Side-chain edits in a minibinder against a thioesterase-like protein

The site posed a mixed chemical problem: a binder had to cover nonpolar side chains on the target's strands and C-terminal helix while accommodating nearby arginines and exposed backbone groups. The target was a fluoroacetyl-CoA-specific thioesterase-like domain-containing protein from Candidatus Thermoplasmatota.

Target sequence: MLEPGLECEDEFLVTEKHAVDFMGGPGVLSTPSMISMMEEVAWACVEDKLPEGQTTVGVYVCVEHRKPALVGSTVRVKARLTEVQGRLLTFHVEVRLGEDIVGVGEHRRFVIDKDRFLASLR

Starting binder, 63 residues: SEEERFISAFAAVLYYHYLLEMAEKGNYEITEQDERQYRSAMKTLMDMGYSEEEIMKMVEENQ

Folding the sequences together gives this model.
């Protein structure tokens, strides 16, 4: 059952695939990769709690990328379900490195029926 | 991929229509960002070969 307050967390090693570099320095976690990690944790947080045949798709992201995280660091990514409005799920998402907040914001996912959604694909 | 592109765009269109329903009930206020997202998603679907009529039929089938 999906209720506000559900919270999930996972860890990600920042690799060169996740990174950009600045002026020849060591690579740091890119904003797109940070957002991808946030989405992955939010998706996984609710996927096994949905009725059979349903899933979520991301429809909104508004985040601040506050601090760098170097390649080789392990970040902790947390998603907390803050609101359920029918098919619309709203999450608070954050990425931490130790006690530092690397990124934080809001992410929304929309519940869909997988078979009906894919039947519309040409 | 084309499948991922479709999924993302169509999800955004469905989301906008859901926001319209909430706004009609007084539970949400549509923003300019919502409208821009919708127009972009519709353009993506139309660029992929879907007509507006086809898209609206798909929306009805997924509500």
């Amino acid at each position: 059952m999906l209720e506000p307050g559900l919270e999930c967390e996972d860890e990600f090693l920042v690799t060169e695939k996740h990174a950009v570099d600045f002026m020849g320095g060591p690579g740091v976690l890119s904003t797109p990769s940070m957002i991808s990690m946030m989405e992955e944790v939010a998706w996984a947080c609710v996927e096994d709690k949905l009725p059979e045949g349903q899933t979520t798709v991301g429809v909104y992201v508004c985040v601040e990328h506050r601090k760098p995280a170097l390649v080789g660091s392990t970040v902790r990514v947390k998603a907390r379900l803050t609101e359920v409005q029918g098919r619309l799920l709203t999450f608070h998402v954050e990425v931490r490195l130790g006690e530092d907040i690397v990124g934080v914001g809001e992410h929304r996912r929309f519940v869909i029926d997988k078979d009906r959604f894919l039947a519309s694909l040409r | 991929s084309e499948e991922e592109r479709f999924i993302s765009a169509f999800a955004a269109v469905l989301y906008y229509h859901y926001l319209l329903e909430m706004a009609e009930k007084g539970n949400y206020e549509i923003t300019e960002q919502d409208e821009r997202q919708y127009r972009s998603a519709m353009k993506t679907l139309m660029d992929m070969g879907y007509s507006e009529e086809e898209i609206m039929k798909m929306v009805e089938e997924n509500q």

All structures and outcomes here came from prediction rather than measurement. Each design was made from, and compared with, the best binder so far, called the reference.

1. Binder edits F10V and E61R replaced a ring lying against target F117 and a glutamate grazing target R116. The predicted verdict was detrimental. V10 still met F117 and R61 hydrogen-bonded to target S120, but binder L14 and Y18 lost their contacts with target F110 and L88, respectively. The smaller valine may have shifted helix 1, although neither edit was isolated.

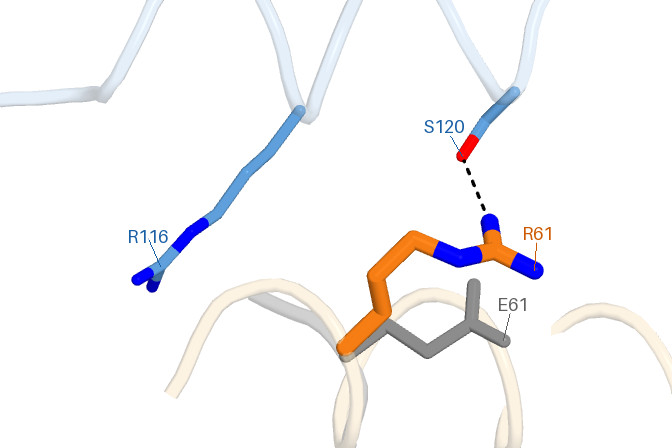
E61R beside target R116 and S120, with the old side chain gray, the new one orange and target residues blue. These views use one predicted model apiece and draw its polar contacts as dashes; the text counts only contacts that most of the models share.

2. F10R alone replaced the binder ring that touched target F117. This design was predicted to bind far worse than the reference, and it could not be placed reliably on the target. A flexible, charged side chain was probably a poor substitute for an aromatic partner to F117.

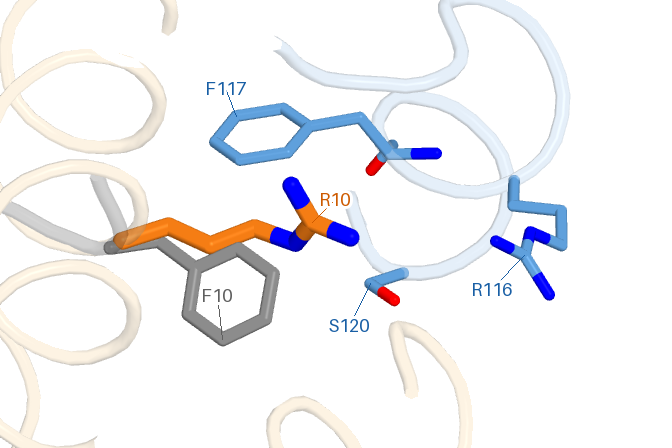
F10R, overlaid on the reference pose, near target R116, F117 and S120.

3. L14K changed a binder leucine resting on target F110 and F117, and Y50W changed a loop tyrosine that lay against target R122 and hydrogen-bonded to its backbone. Predicted binding deteriorated sharply, leaving no dependable bound arrangement. Burying lysine between aromatic rings was a plausible cause, but the tryptophan could also have contributed.

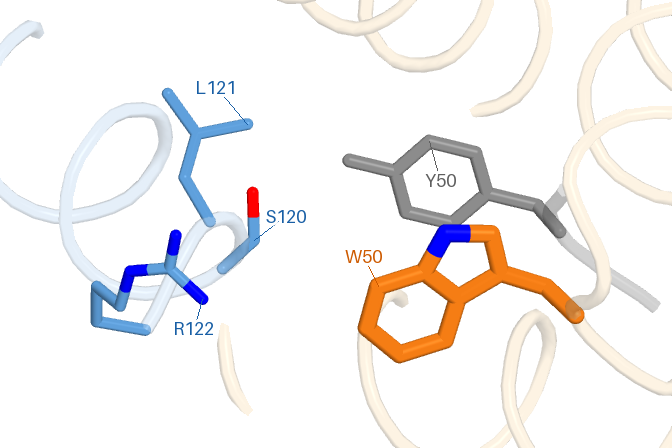
Y50W near target S120, L121 and R122.

4. A11E and E61D altered the binder alanine against target V57 and the glutamate at the edge of target R116. With both in place, the modelled binder greatly underperformed the reference. Its position was uncertain. A carboxylate at position 11 would probably be costly to strip of water on this nonpolar surface.

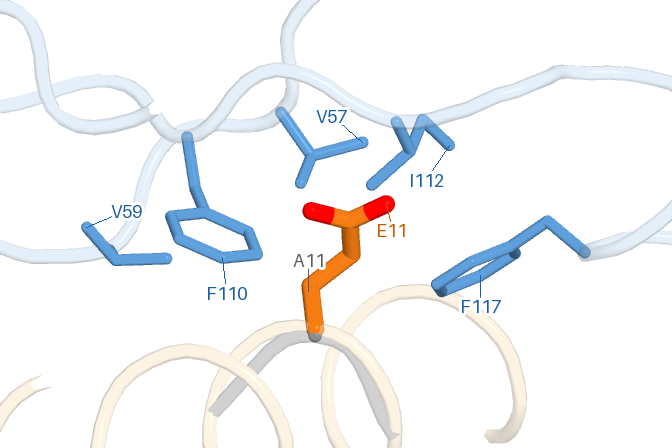
A11E, overlaid on the reference pose, among target V57, V59, F110, I112 and F117.

5. A11S added a hydroxyl beside target V57, and E54A removed the binder carboxylate that formed a salt bridge with target R122. The pair was predicted to reduce binding. S11 still touched V57, but A54 had no stable partner, and binder G49 and Y50 also lost R122, while binder N62 gained a hydrogen bond to target S120. The salt bridge may have held R122 against the binder loop.

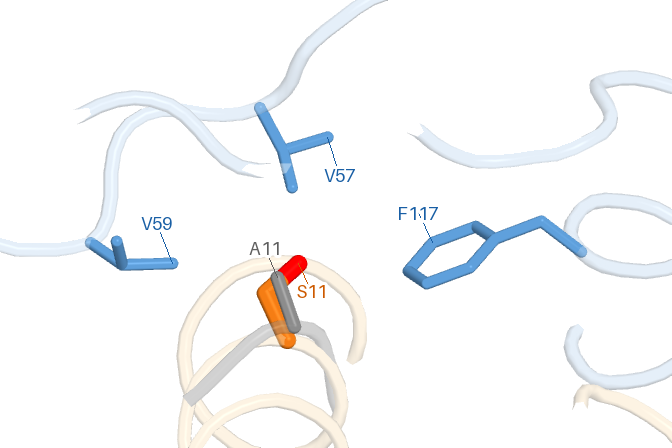
A11S near target V57, V59 and F117.

6. E3K reversed a binder charge beside target L121. Y18F removed the hydroxyl that bonded to the backbone of target Q85, from a ring resting on target L88 and F110. The predicted outcome was a gain of affinity, and this design became the reference. K3 and F18 kept their predecessors' packing, so the hydrogen bond appeared dispensable. The contacts did not reveal which edit helped.

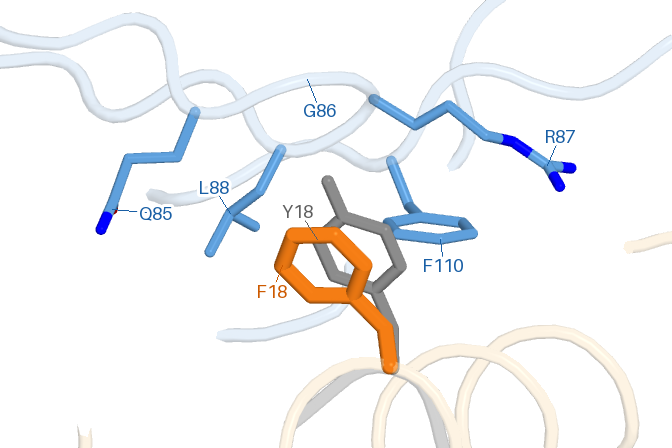
Y18F near target Q85, L88 and F110.

7. E61A shortened a binder residue whose backbone, in the new reference, hydrogen-bonded to target R116. The computed verdict was beneficial, and the edit was carried forward. A61 made the same backbone bond, so the contacts did not explain the gain. Alanine's preference for helices may have contributed.

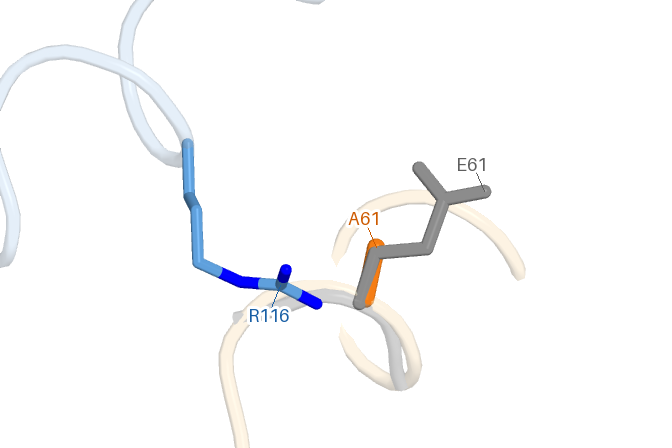
E61A beside target R116.

8. A11L enlarged the binder alanine now touching target V57 and F117, and M22S shortened the methionine against target Q85. The binder bearing both was expected to hold the target far less well than the reference. No trustworthy pose emerged. Leucine may have been too bulky where helix 1 approached the target closely, although lost packing at position 22 could also have mattered.

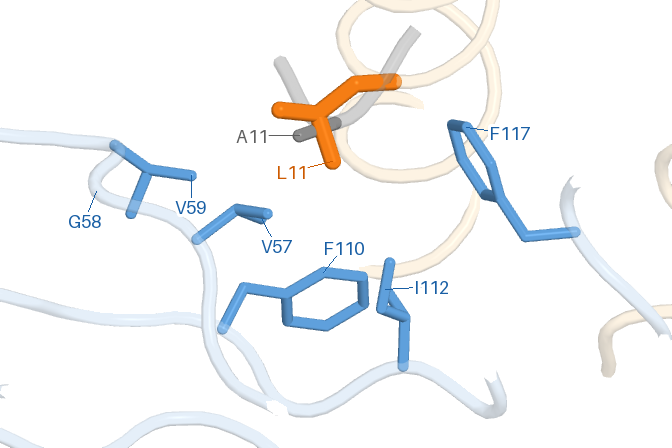
A11L among target V57, V59, F110, I112 and F117.

9. F6H and F10G replaced two binder phenylalanines, the first against target S120 and L121, the second against target F117. Modelled binding deteriorated greatly. H6 only brushed L121 and G10 hardly reached F117. Binder Y50 and N62 gained contacts with these residues, while binder K3 and A11 lost theirs. Reduced nonpolar coverage was the likely cause, perhaps compounded by glycine destabilizing the helix.

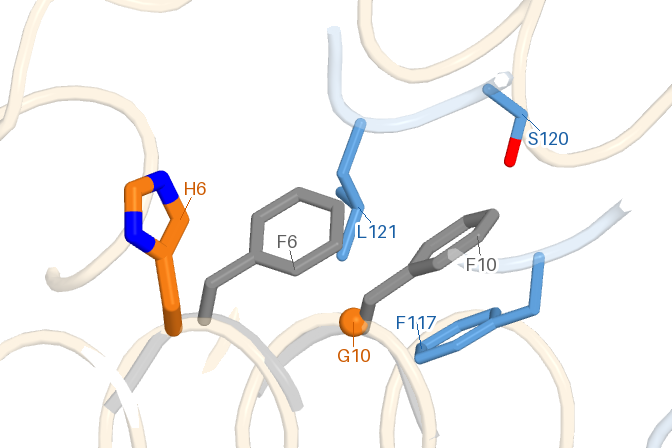
F6H and F10G near target F117, S120 and L121.

10. L14A trimmed the binder leucine against target F117, and F18Y restored the hydroxyl on the ring covering target L88 and F110. In the prediction, this design fell far short of the reference. A14 only grazed F110. Y18 bonded to the backbone of target Q85 and R87 and kept F110, but left L88. The added hydrogen bonds apparently did not make up for the lost packing.

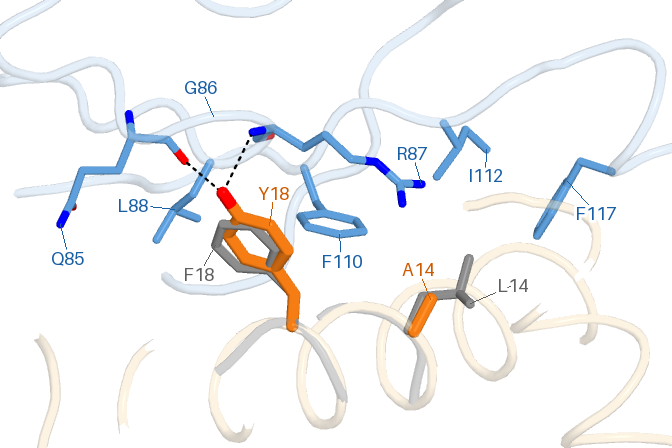
F18Y and L14A near target Q85, R87, L88, F110 and F117.

11. F6N replaced the binder ring against target S120 and L121, and Q37I removed an amide that bonded to the backbone of target V59. These edits were predicted to weaken binding. N6 retained only L121, I37 found no lasting contact, and binder K3 lost L121. Either the smaller surface at position 6 or the missing hydrogen bond could have been responsible.

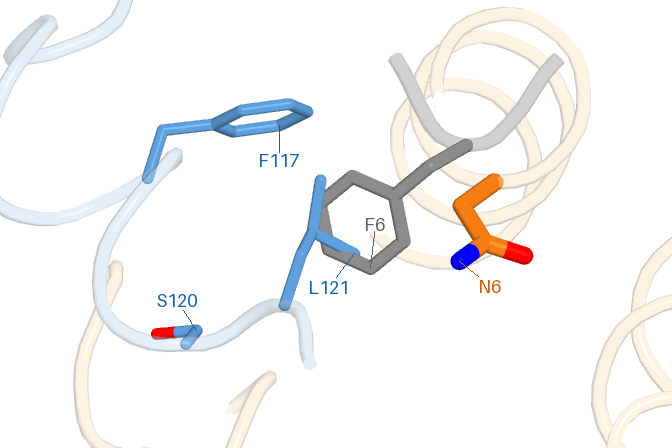
F6N near target F117, S120 and L121.

12. L14M and M58I exchanged nonpolar binder residues that touched target F117 and S120, respectively. The predicted outcome was a large loss of affinity. M14 lay against target F110 instead, I58 scarcely reached S120, and binder K3, F6 and I7 each lost a contact near the target's C terminus, despite gains elsewhere. Side-chain shape thus seemed to matter at one or both positions.

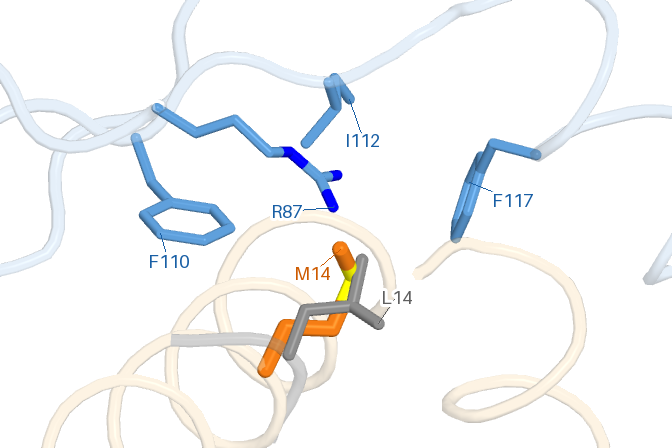
L14M near target R87, F110, I112 and F117.

13. Y50R alone replaced the binder tyrosine that lay against target R122 and bonded to the backbone of target S120 and R122. The edit was computed to be detrimental. R50 bonded to the backbone of both and of target L121, but no longer packed against R122, and helix 1 contacts shifted. Hydrogen bonding probably replaced only part of the tyrosine's role, and the two arginines may have repelled each other.

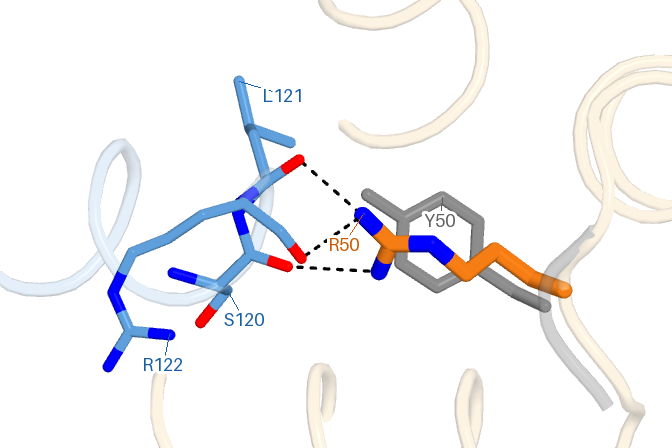
Y50R near target S120, L121 and R122.

14. Y50L replaced the same binder tyrosine, the partner of target S120 and R122, with an aliphatic side chain. This binder was predicted to bind much more weakly than the reference. L50 made no persistent contact, and binder G49 lost its backbone bond to R122. That leucine fared worse than arginine suggested a need for reach and hydrogen bonding here.

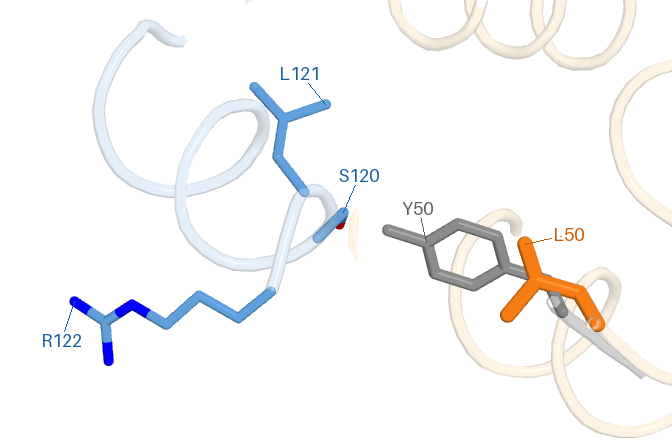
Y50L near target S120, L121 and R122.

15. F6W enlarged the binder ring against target S120 and L121, and M22L changed the residue against target Q85. Predicted binding improved, and this design became the reference. W6 kept both contacts and also reached target F117 and L118, while L22 still met Q85. Broader coverage by the indole was a plausible reason, although the edits were not tested separately.

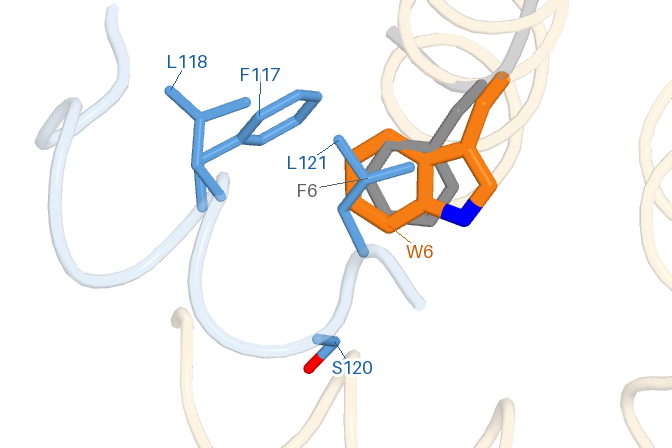
F6W near target F117, L118, S120 and L121.

16. Y15W replaced a binder tyrosine that touched target V59 and L88 and hydrogen-bonded to target R108. Y50S shortened the tyrosine engaging target S120 and R122. With both in place, the modelled binder performed far below the reference and had no reliable placement. Tryptophan may have fitted poorly, and serine was probably too short to reach the target backbone.

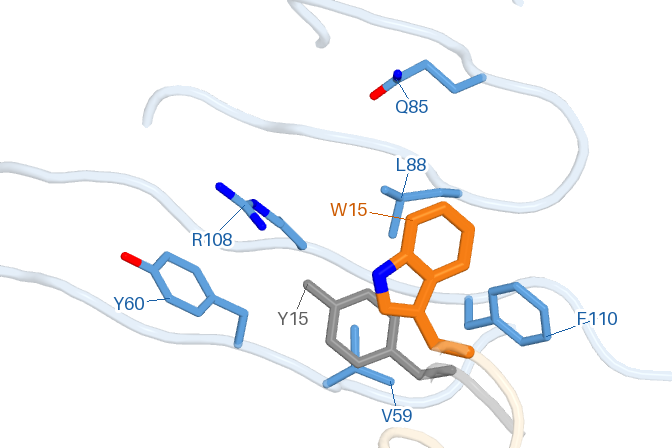
Y15W near target V59, Y60, L88 and R108.

The best binder was design 15, which carried E3K, F6W, Y18F, M22L and E61A. Its interface was modelled with confidence, and it was predicted to bind far better than the starting binder.

Final sequence: SEKERWISAFAAVLYYHFLLELAEKGNYEITEQDERQYRSAMKTLMDMGYSEEEIMKMVEANQ

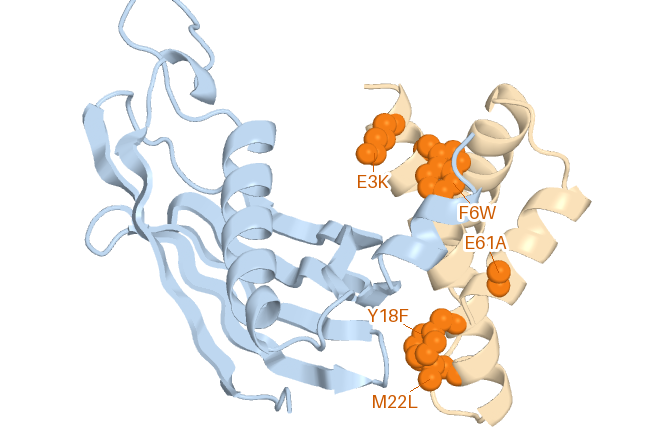
The final complex, with the target pale blue, the binder pale orange and side chains that differ from the start as orange spheres.

The predictions favored a largely nonpolar face on binder helix 1. Large aromatics at positions 6 and 10, with I7, covered the target around F117, L118 and L121. Alanine at 11 fitted against target V57, leucine at 14 met target F110 and F117, and phenylalanine at 18 covered target L88 and F110. Around this face, the favored binder kept polar links from Y15 to target R108, from Q37 to the backbone of target V59, and from G49, Y50 and E54 to target R122.

Single edits supported phenylalanine over arginine at binder position 10, tyrosine's combination of ring and hydroxyl at 50, and alanine over glutamate at 61. Paired edits argued, less certainly, against charge or bulk at 11, replacing leucine at 14, smaller side chains at 6 and 10, and removing the surrounding polar links.